# Nanobody substitutions against iron-regulated protein A

The target is iron-regulated protein A (irpA) from Synechococcus elongatus.

Target sequence: LITNQTIQGFVDQVVVPSYVSVAAGATQLEQALQTYQQAPTAANLEAARQAWRVARDRWEQTECFAFGPADSEGFDGAMDTWPIDRQGLKTAAAQPVEQREDSRKGFHAIEELLFAATEPTLSDRQHLVILATDLTKQAQGLVTRWQQASDQPAYRSVLLSAGSTDSAYPTLNAAGTEIVQGLVDSLSEVASEKIGGPLETQEPDRFESFVSRNTLSDLRNNWTGAWNVYRGQRSDGVAAGSLQQRLQQQHPVIAQQLDQQFATARQALWAIPEPIETNLASPRGKVAVLTAQTAIAAVSDTLERQVLPLVQ

Starting nanobody, numbered sequentially along the chain: EVQLVESGGGLVQPGGSLRLSCAASGFTFSYYAMGWFRQAPGQEREFVALISRSGGSTDYSDSAKGRFTISRDNAKNTVYLQMNSLKPEDTGVYFCAAKRGYHYYPTSASYDYWGQGTQVTVSS

Computed backbone of the complex, before any changes:
């Protein structure tokens, strides 16, 4: 099922461009926060909030390939830890950011200072720049770890050498397992935790991006990231050698089922009234959320039960 | 079948140290974040420490920070909790838990598998 073309397309058409896009978004957020600090107008606040949403969108499309350096070198923790230490964040401005607990930095620390009040304080605006500079550094570091060798090989090279004795992936199927497991884990987490947690407890502040009301966008971007990995590219169409194309060739019944399930999950996610955080309580909103939860779980279940065995 | 088996609990004096171990089987250990939770008599389980799949990220409760260290050995399918400077408040049953995926949540509802627990008693 998995070929060298499959792995190369995954890395070069999806993973690397996605991390480059995140770094660009983080840089733009840093610039917007610098501008806001220097000229704290309502227009500059809104521009900074929008830059956060754009960077967050790009980041959330990377969830299903957070294996490797994102995990092992602490980039995911530094960028995306939630919940945050809200009280400790307020007092942490004097603490060097590289020495902080992950719960006092990253996207959700920035979210707290930028969105929780109608207007950030002078101290908050100064702190936001520090946090955004660190976020940019982490995002750029993650790109570097995928593209450039140092005392460790570029992670691109690790995946592209799958099947050699020098790779962490001794077979093509080992690399394929990691890719498919990433899809399963991302989508099952959306269904069971990101949607399931708040739905089960009926506590809207259990949505990850409650403070900015950005959770629905996060979930839609998680779906988009998984869809891009499945198709083997970020643009429209189906990449040659992609998981989708290989399944269409070798297991057309499974491929047809997955294609339909992805489409059903997309329709359900985009039908949820915005913001998900306030619509959870209504009967109509709860039905929409339950429908999306079920549809996303179906994609993950098919990947786990029918596709994962084909790469093991 | 999935099994998580804790060991290393016992009776210790205040200020002492213990190292807990949790041996995992029945699932691909390297795909799971691992956590330690504890439960004192009459209380709900509380989060103690969490470690990401590869060990690259850790998180701790406020009560554990600076005193406890979580670690893992994926070759041995084992997660550890080194507990130093133990206090009577640390007394309880310590549970190992596993959650698949990259994100970790400090709530017990998020975890897929649980051990039976090991008793830690800090005598005062």
């Amino acid at each position: 099922l998995i070929t060298n073309q499959t792995i190369q397309g995954f890395v070069d058409q999806v993973v690397v461009p996605s991390y480059v896009s995140v770094a660009a978004g983080a840089t733009q957020l840093e610039q917007a926060l610098q501008t806001y600090q220097q000229a704290p107008t309502a227009a500059n606040l809104e521009a900074a909030r929008q830059a956060w949403r754009v960077a967050r969108d790009r980041w959330e499309q990377t969830e299903c390939f957070a294996f490797g350096p994102a995990d092992s070198e602490g980039f995911d923790g530094a960028m995306d830890t939630w919940p945050i230490d809200r009280q400790g964040l307020k007092t942490a401005a004097a603490q060097p950011v590289e020495q902080r607990e992950d719960s006092r930095k990253g996207f959700h620390a920035i979210e707290e200072l930028l969105f929780a009040a109608t207007e950030p304080t002078l101290s908050d605006r100064q702190h936001l720049v520090i946090l955004a500079t660190d976020l940019t550094k982490q995002a750029q570091g993650l790109v570097t770890r995928w593209q450039q060798a140092s005392d460790q090989p570029a992670y691109r090279s690790v995946l592209l050498s799958a099947g050699s004795t020098d790779s962490a992936y001794p077979t093509l199927n080992a690399a394929g397992t990691e890719i498919v497991q990433g899809l399963v884990d991302s989508l099952s987490e959306v269904a069971s935790e990101k949607i399931g947690g708040p739905l089960e407890t009926q506590e809207p502040d259990r949505f990850e991006s409650f403070v900015s009301r950005n959770t629905l966008s996060d979930l839609r971007n998680n779906w988009t990231g998984a869809w891009n990995v499945y198709r083997g590219q970020r643009s429209d169409g189906v990449a040659a050698g992609s998981l989708q194309q290989r399944l269409q060739q070798q297991h057309p019944v499974i491929a047809q089922q997955l294609d339909q399930q992805f489409a059903t999950a997309r329709q359900a996610l985009w039908a949820i009234p915005e913001p998900i955080e306030t619509n959870l309580a209504s009967p109509r909103g709860k039905v929409a959320v339950l429908t999306a939860q079920t549809a996303i779980a179906a994609v993950s279940d098919t990947l786990e039960r029918q596709v994962l065995p084909l790469v093991q | 079948e999935v099994q998580l088996v804790e060991s290393g609990g016992g009776l210790v004096q205040p200020g002492g140290s213990l190292r807990l171990s949790c041996a995992a089987s029945g699932f691909t250990f390297s795909y799971y974040a691992m956590g330690w939770f504890r439960q004192a008599p009459g209380q709900e389980r509380e989060f103690v420490a969490l470690i990401s799949r590869s060990g690259g990220s850790t998180d701790y409760s406020d009560s554990a920070k600076g005193r406890f260290t979580i670690s893992r050995d994926n070759a041995k399918n084992t997660v550890y909790l080194q507990m130093n400077s133990l206090k009577p408040e640390d007394t309880g049953v310590y549970f190992c838990a596993a959650k698949r995926g990259y994100h970790y949540y400090p709530t017990s509802a998020s975890y897929d598998y649980w051990g039976q627990g090991t008793q830690v008693t800090v005598s005062s």

All structures and outcomes here are computed predictions, untested by experiment.

## Lys103 and Pro108

What happens with lysine in place of His103 and proline in place of Ser108, both in the nanobody's CDR3 loop? His103 touches target Glu63 and hydrogen-bonds to target Asp80 and Glu189, while Ser108 has no lasting contact.

Predicted binding hardly changes, so the starting design remains the running best. Lys103 forms salt bridges with target Asp80 and Glu208, but repulsion from target Arg56 and Lys194 may cancel the benefit.

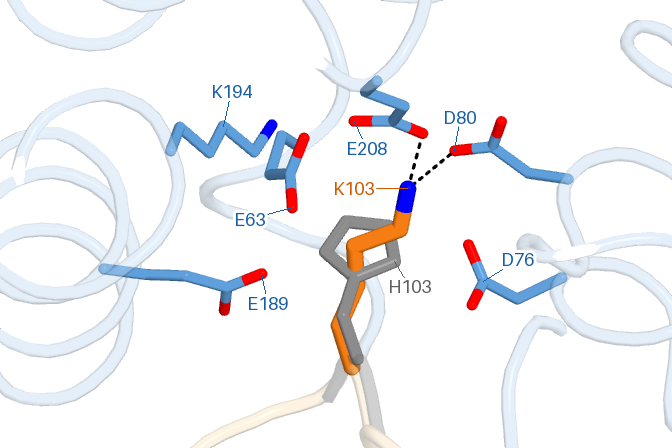
Lysine (orange) in place of His103 (gray), with target Asp80, Lys194 and Glu208 (blue). Only one of the repeated predictions is pictured each time, with dashes for its possible hydrogen bonds; the description keeps to bonds found in a majority of the models.

## Lys103, Trp105 and Pro108

What if tryptophan in place of Tyr105 joins those same two substitutions? Tyr105 rests against target Trp82 and Glu193 and hydrogen-bonds to target Glu189.

The variant is predicted to be harmless, but offers no gain and is set aside. Trp105 keeps the packing without the hydrogen bond, suggesting that either aromatic ring can serve.

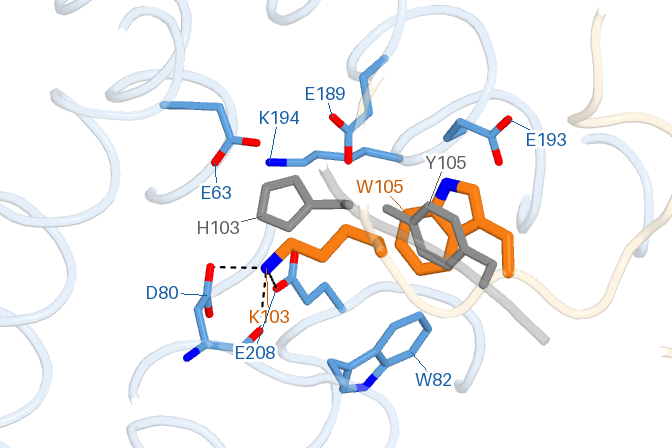
Lysine in place of His103 and tryptophan in place of Tyr105, with target Asp80, Trp82 and Glu193.

## Ser101 and Ser103

How does CDR3 fare with serine in place of both Gly101 and His103? Gly101 grazes target Asp185, and His103 sits among target Glu63, Asp80 and Glu189.

Predicted binding is weaker. The nanobody cannot be placed reliably, so the new contacts are unknown. Serine may be too short at 103, or the loop may need glycine's flexibility at 101.

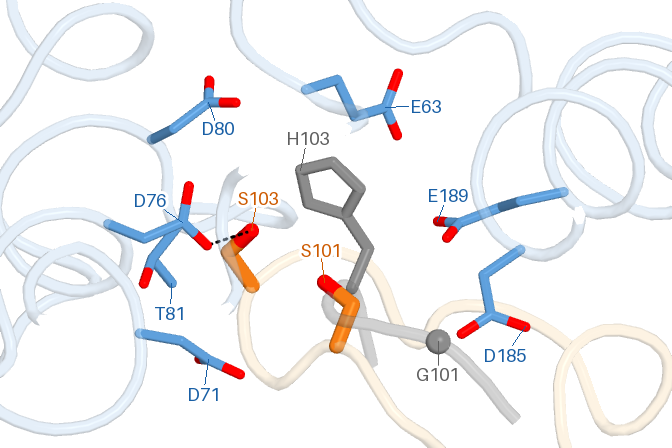
Serine in place of Gly101 and His103, with target Asp80, Asp185 and Glu189.

## Lys103

What does lysine in place of His103 do alone, replacing the ring that hydrogen-bonds to target Asp80 and Glu189?

It comes out level in the prediction and is not kept. Salt bridges to target Asp80 and Glu208 appear again, perhaps offset by the lost histidine contacts and the nearby positive charge of target Arg56.

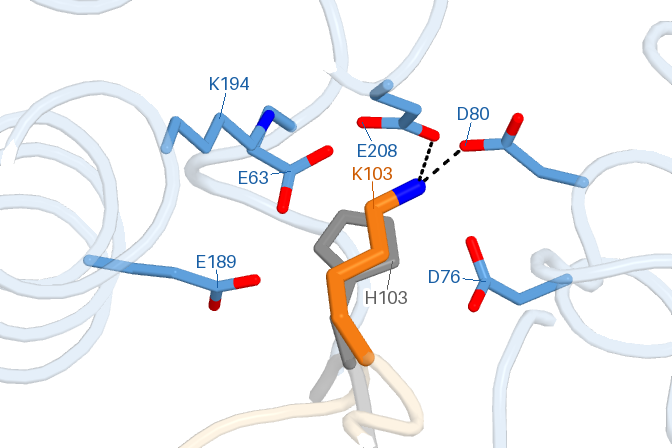
Lysine in place of His103, with target Asp80, Glu189 and Glu208.

## Trp102, Lys103 and Pro108

What follows from tryptophan in place of Tyr102, alongside lysine in place of His103 and proline in place of Ser108? Tyr102 lies against target Ala66 and Phe67.

The combination is predicted to be harmful, and its placement is uncertain. The other two substitutions are neutral together, which points to Trp102, possibly too bulky for this hydrophobic patch.

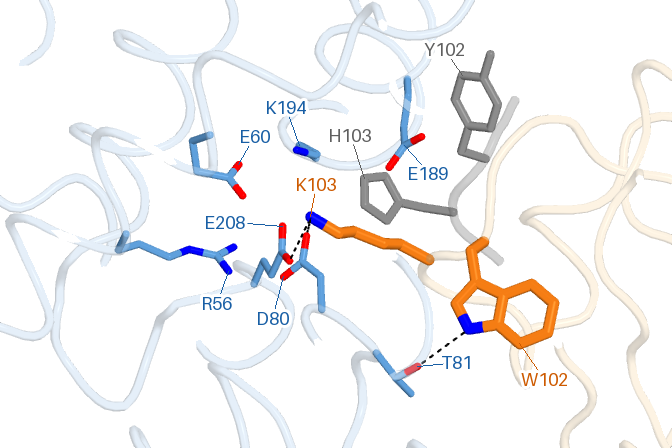
Tryptophan in place of Tyr102 and lysine in place of His103, with target Arg56, Asp80 and Glu189.

## Lys103, Trp104 and Pro108

And tryptophan in place of Tyr104, again with lysine in place of His103 and proline in place of Ser108? Tyr104 only brushes target Thr81, Trp82 and Asp102.

This variant comes out slightly ahead in the prediction, and all three substitutions enter the running best. Lys103 adds a hydrogen bond to the backbone of target Asp80 alongside its salt bridges. Only Trp104 separates this variant from the first, yet it makes no stable contact, so its effect may be indirect.

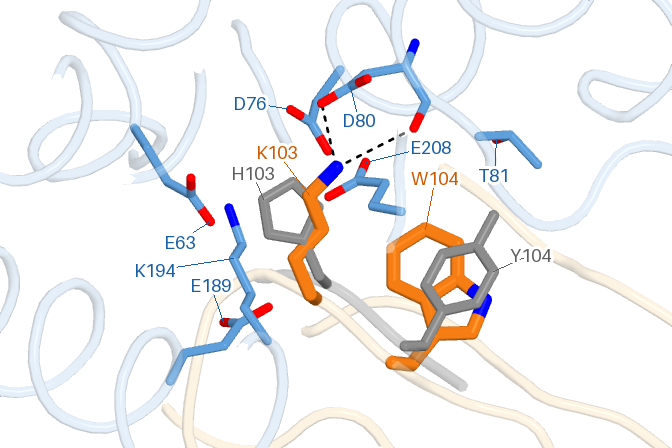
Lysine in place of His103 and tryptophan in place of Tyr104, with target Asp80, Thr81 and Glu208.

## Ile100, His101 and Ile102

What about isoleucine in place of both Arg100 and Tyr102, with histidine in place of Gly101? Arg100 forms salt bridges with target Asp185 and Glu304, Gly101 grazes that aspartate, and Tyr102 covers target Cys64, Ala66, Phe67 and Gly182.

Predicted binding is far weaker, with no trustworthy arrangement of the complex. Losing both the charge pairing and the aromatic packing is a plausible cause, though no single substitution can be blamed.

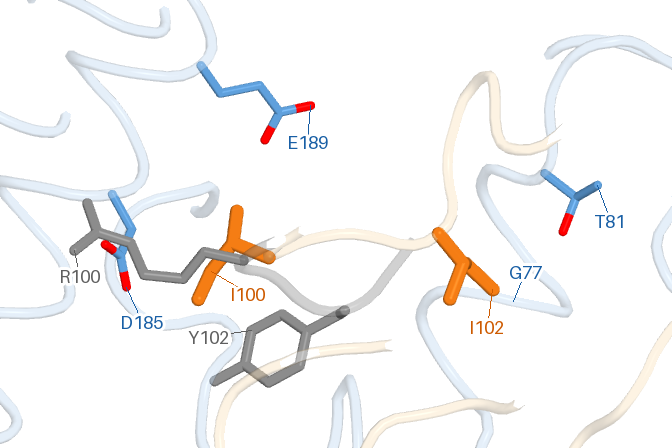
Isoleucine in place of Arg100 and Tyr102, with target Asp185 and Glu189 and the old binder laid onto the new pose.

## His54, Asn56 and Lys110

What comes of histidine in place of Ser54, asparagine in place of Gly56 and lysine in place of Ser110? In CDR2, Ser54 hydrogen-bonds to target Asp71 and Ser72, which Gly56 skims. In CDR3, Ser110 hydrogen-bonds to target Glu193.

Together they are predicted to diminish binding sharply. The modelled position is too doubtful to show why, but larger side chains may crowd these close approaches.

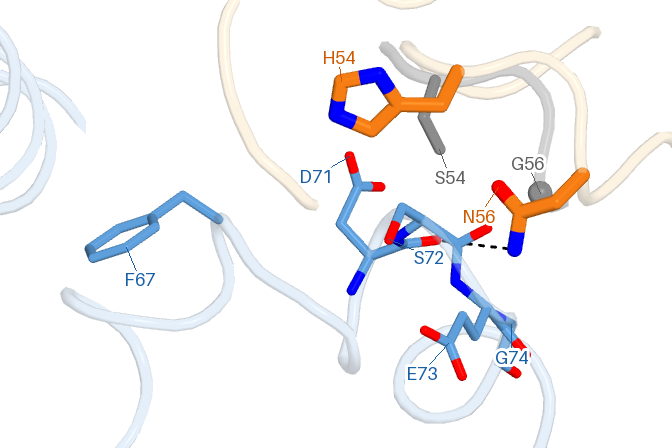
Histidine in place of Ser54 and asparagine in place of Gly56, with target Asp71, Ser72 and Gly74.

## Tyr54, His57 and Tyr104

How does the nanobody respond to tyrosine in place of both Ser54 and Trp104, with histidine in place of Ser57? Ser54 bonds to target Asp71 and Ser72, Ser57 lightly touches target Gly74, Gly77 and Asp102, and Trp104 has no regular partner.

The set is predicted to be slightly helpful and becomes the running best. Tyr54 lies against target Asp71 and Ser72, while His57 hydrogen-bonds to target Thr81 and Asp102. This broader CDR2 contact may outweigh the loss of Tyr105's hydrogen bond to target Glu189.

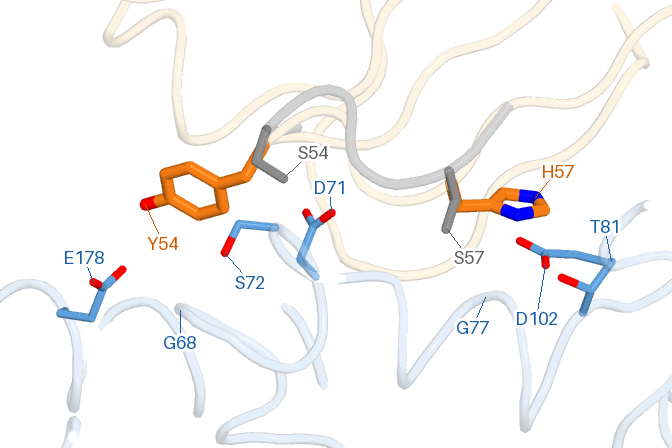
Tyrosine in place of Ser54 and histidine in place of Ser57, with target Asp71, Thr81 and Asp102.

## His54, Ser57 and Tyr107

What changes with histidine in place of Tyr54, serine in place of His57 and tyrosine in place of Thr107? Tyr54 meets target Asp71 and Ser72, His57 meets target Gly77, Thr81 and Asp102, and Thr107 scarcely reaches target Arg206.

Predicted binding is far stronger, and all three carry forward. His54 keeps the same partners, Ser57 hydrogen-bonds to target Asp102, and Tyr105 regains its bond to target Glu189. Tyr107 now rests on target Arg206. Aromatic rings suit arginine's flat charged group, so this may contribute, although no variant isolates it.

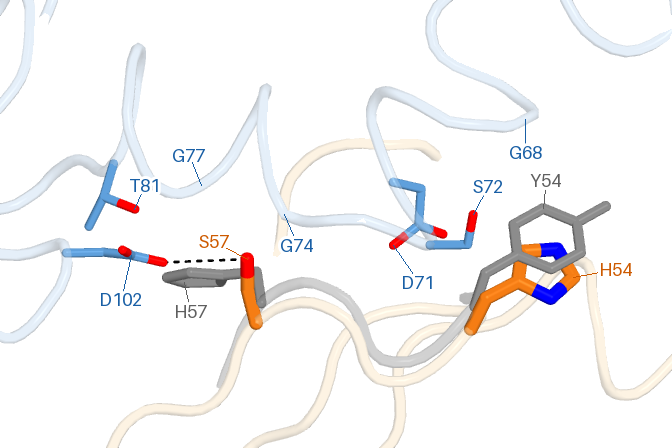
Histidine in place of Tyr54 and serine in place of His57, with target Asp71, Ser72 and Asp102.

## Tyr57 and Ser104

What is the effect of tyrosine in place of Ser57 and serine in place of Tyr104? Ser57 hydrogen-bonds to target Asp102, and Tyr104 skims target Gly77, Thr81 and Trp82.

The variant falls far behind in the prediction and has no dependable placement. Tyrosine may crowd position 57, or a ring at 104 may be needed to support CDR3's shape.

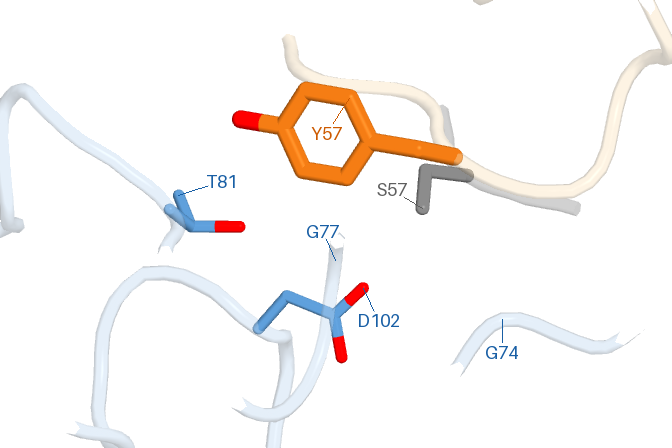
Tyrosine in place of Ser57, with target Gly77, Thr81 and Asp102.

## Asp30, Arg54 and Gln57

Where do aspartate in place of Ser30, arginine in place of His54 and glutamine in place of Ser57 lead? Ser30, in CDR1, has no lasting contact, His54 touches target Asp71 and Ser72, and Ser57 bonds to target Asp102.

They are predicted to diminish binding. Arg54 nevertheless gains a salt bridge to target Glu178, and Gln57 hydrogen-bonds to target Thr81. The cost may lie in CDR3, where Lys99 loses its salt bridge to target Glu189.

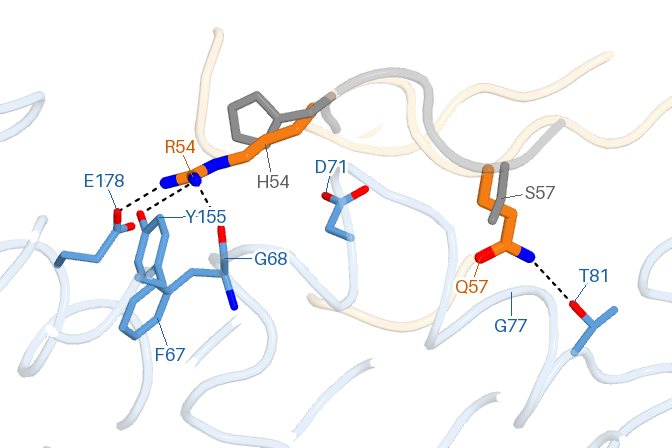
Arginine in place of His54 and glutamine in place of Ser57, with target Phe67, Thr81 and Glu178.

## Trp31 and Ser54

What do tryptophan in place of Tyr31 and serine in place of His54 bring? Tyr31, in CDR1, leans on target Gln181, and His54 on target Asp71 and Ser72.

The pair is predicted to boost binding and joins the running best. Trp31 spans target Thr177 and Gln181, while the Ser54 side chain hydrogen-bonds to target Asp71 and the backbone of target Ser72. Wider coverage of the helix, the hydroxyl's bonds, or both could account for the gain.

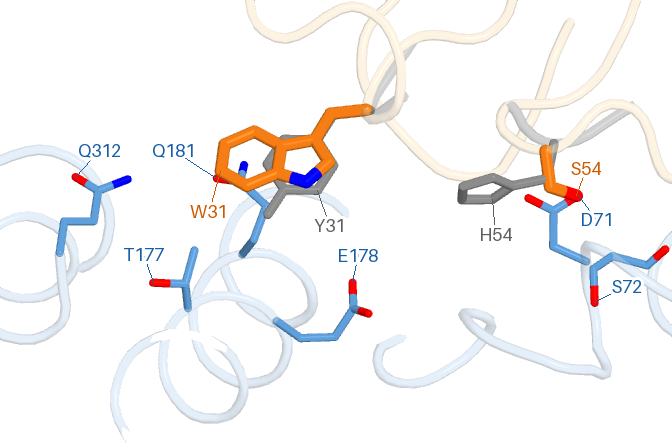
Tryptophan in place of Tyr31 and serine in place of His54, with target Asp71, Thr177 and Gln181.

## Asp30 and Arg54

How do aspartate in place of Ser30 and arginine in place of Ser54 compare with this running best? Ser30 has no firm partner, while Ser54 hydrogen-bonds to target Asp71 and Ser72.

Predicted binding is about the same, and neither is kept. Asp30 stays unengaged. Arg54 retains a backbone hydrogen bond to target Asp71 and packs against it, perhaps compensating for the missing hydroxyl.

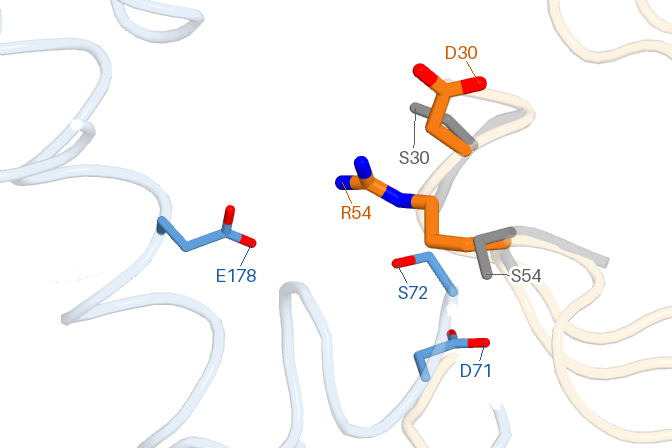
Aspartate in place of Ser30 and arginine in place of Ser54, with target Asp71, Ser72 and Glu178.

## Tyr31, Tyr54 and Lys58

What results from tyrosine in place of both Trp31 and Ser54, with lysine in place of Thr58? Trp31 covers target Thr177 and Gln181, Ser54 bonds to target Asp71 and Ser72, and Thr58 makes no stable contact.

The substitutions are predicted to be harmless but no improvement, so the running best stands. Tyr31 gives up target Thr177, Tyr54 lies against target Asp71 and Ser72, and Lys58 just reaches target Asp102. New backbone bonds from Arg53 and Gly56 to target Asp71 may balance the losses.

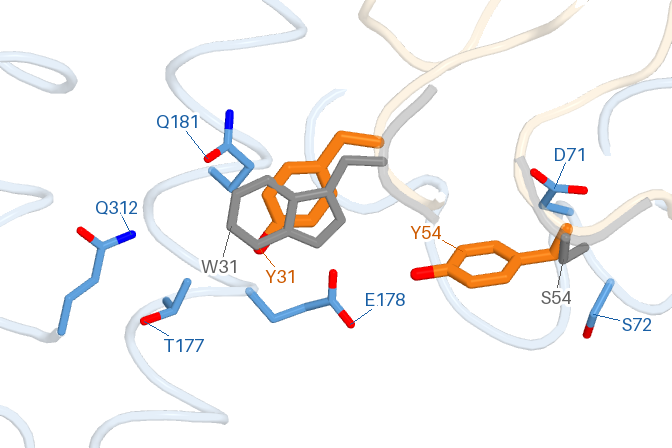
Tyrosine in place of Trp31 and Ser54, with target Asp71, Thr177 and Gln181.

## His99 and Asn100

What happens with histidine in place of Lys99 and asparagine in place of Arg100? Lys99 forms a salt bridge with target Glu189, as Arg100 does with target Asp185 and Glu304.

The pair is predicted to be very harmful. His99 still hydrogen-bonds to target Glu189, but Asn100 hardly meets the surface. Removing positive charges that face acidic helices is the likely cause, though the two effects cannot be separated.

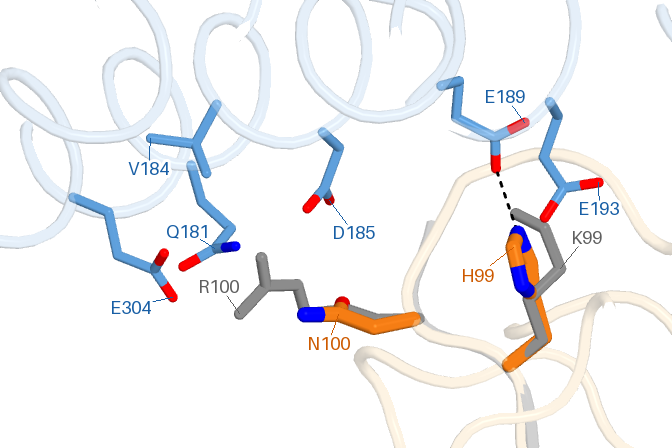
Histidine in place of Lys99 and asparagine in place of Arg100, with target Asp185, Glu189 and Glu304.

## Trp31, Lys103, Tyr107 and Pro108

Which design is best overall? It has tryptophan in place of Tyr31, lysine in place of His103, tyrosine in place of Thr107 and proline in place of Ser108, and its predicted binding is far stronger than the starting design's.

Final sequence: EVQLVESGGGLVQPGGSLRLSCAASGFTFSWYAMGWFRQAPGQEREFVALISRSGGSTDYSDSAKGRFTISRDNAKNTVYLQMNSLKPEDTGVYFCAAKRGYKYYPYPASYDYWGQGTQVTVSS

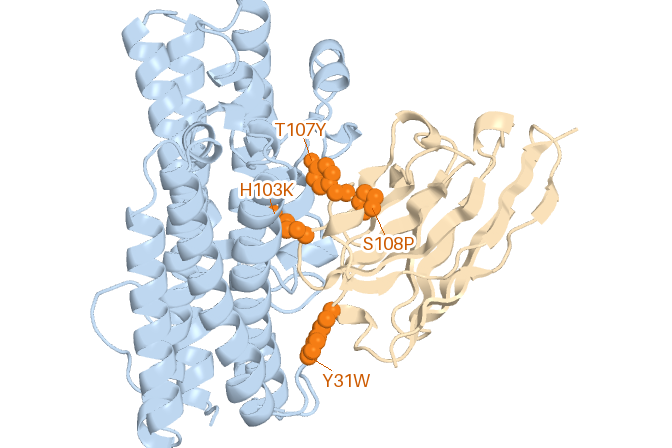
The whole final complex, with the target pale blue, the nanobody pale orange and the side chains that differ from the start as orange spheres.

What does this target want from a binder? The predictions favor a positively charged CDR3 against its acidic surface: Lys99 for target Glu189, Arg100 for target Asp185 and Glu304, and lysine or histidine at 103 near target Asp80.

They also favor aromatic packing, with Tyr102 on target Ala66 and Phe67, tyrosine or tryptophan at 105 on target Trp82, Tyr107 on target Trp82 and Arg206, and Trp31 on target Thr177 and Gln181. In CDR2, Ser52 and Ser54 offer hydrogen bonds to target Asp71, though position 54 accepts several larger residues, and Arg53 pairs with target Glu178.

The predictions argue against removing the charges at 99 and 100 or putting tryptophan at 102. On evidence from combined substitutions only, they also discourage replacing Gly56, Gly101 or Ser110, shrinking 103 or 104 to serine, and placing tyrosine or glutamine at 57.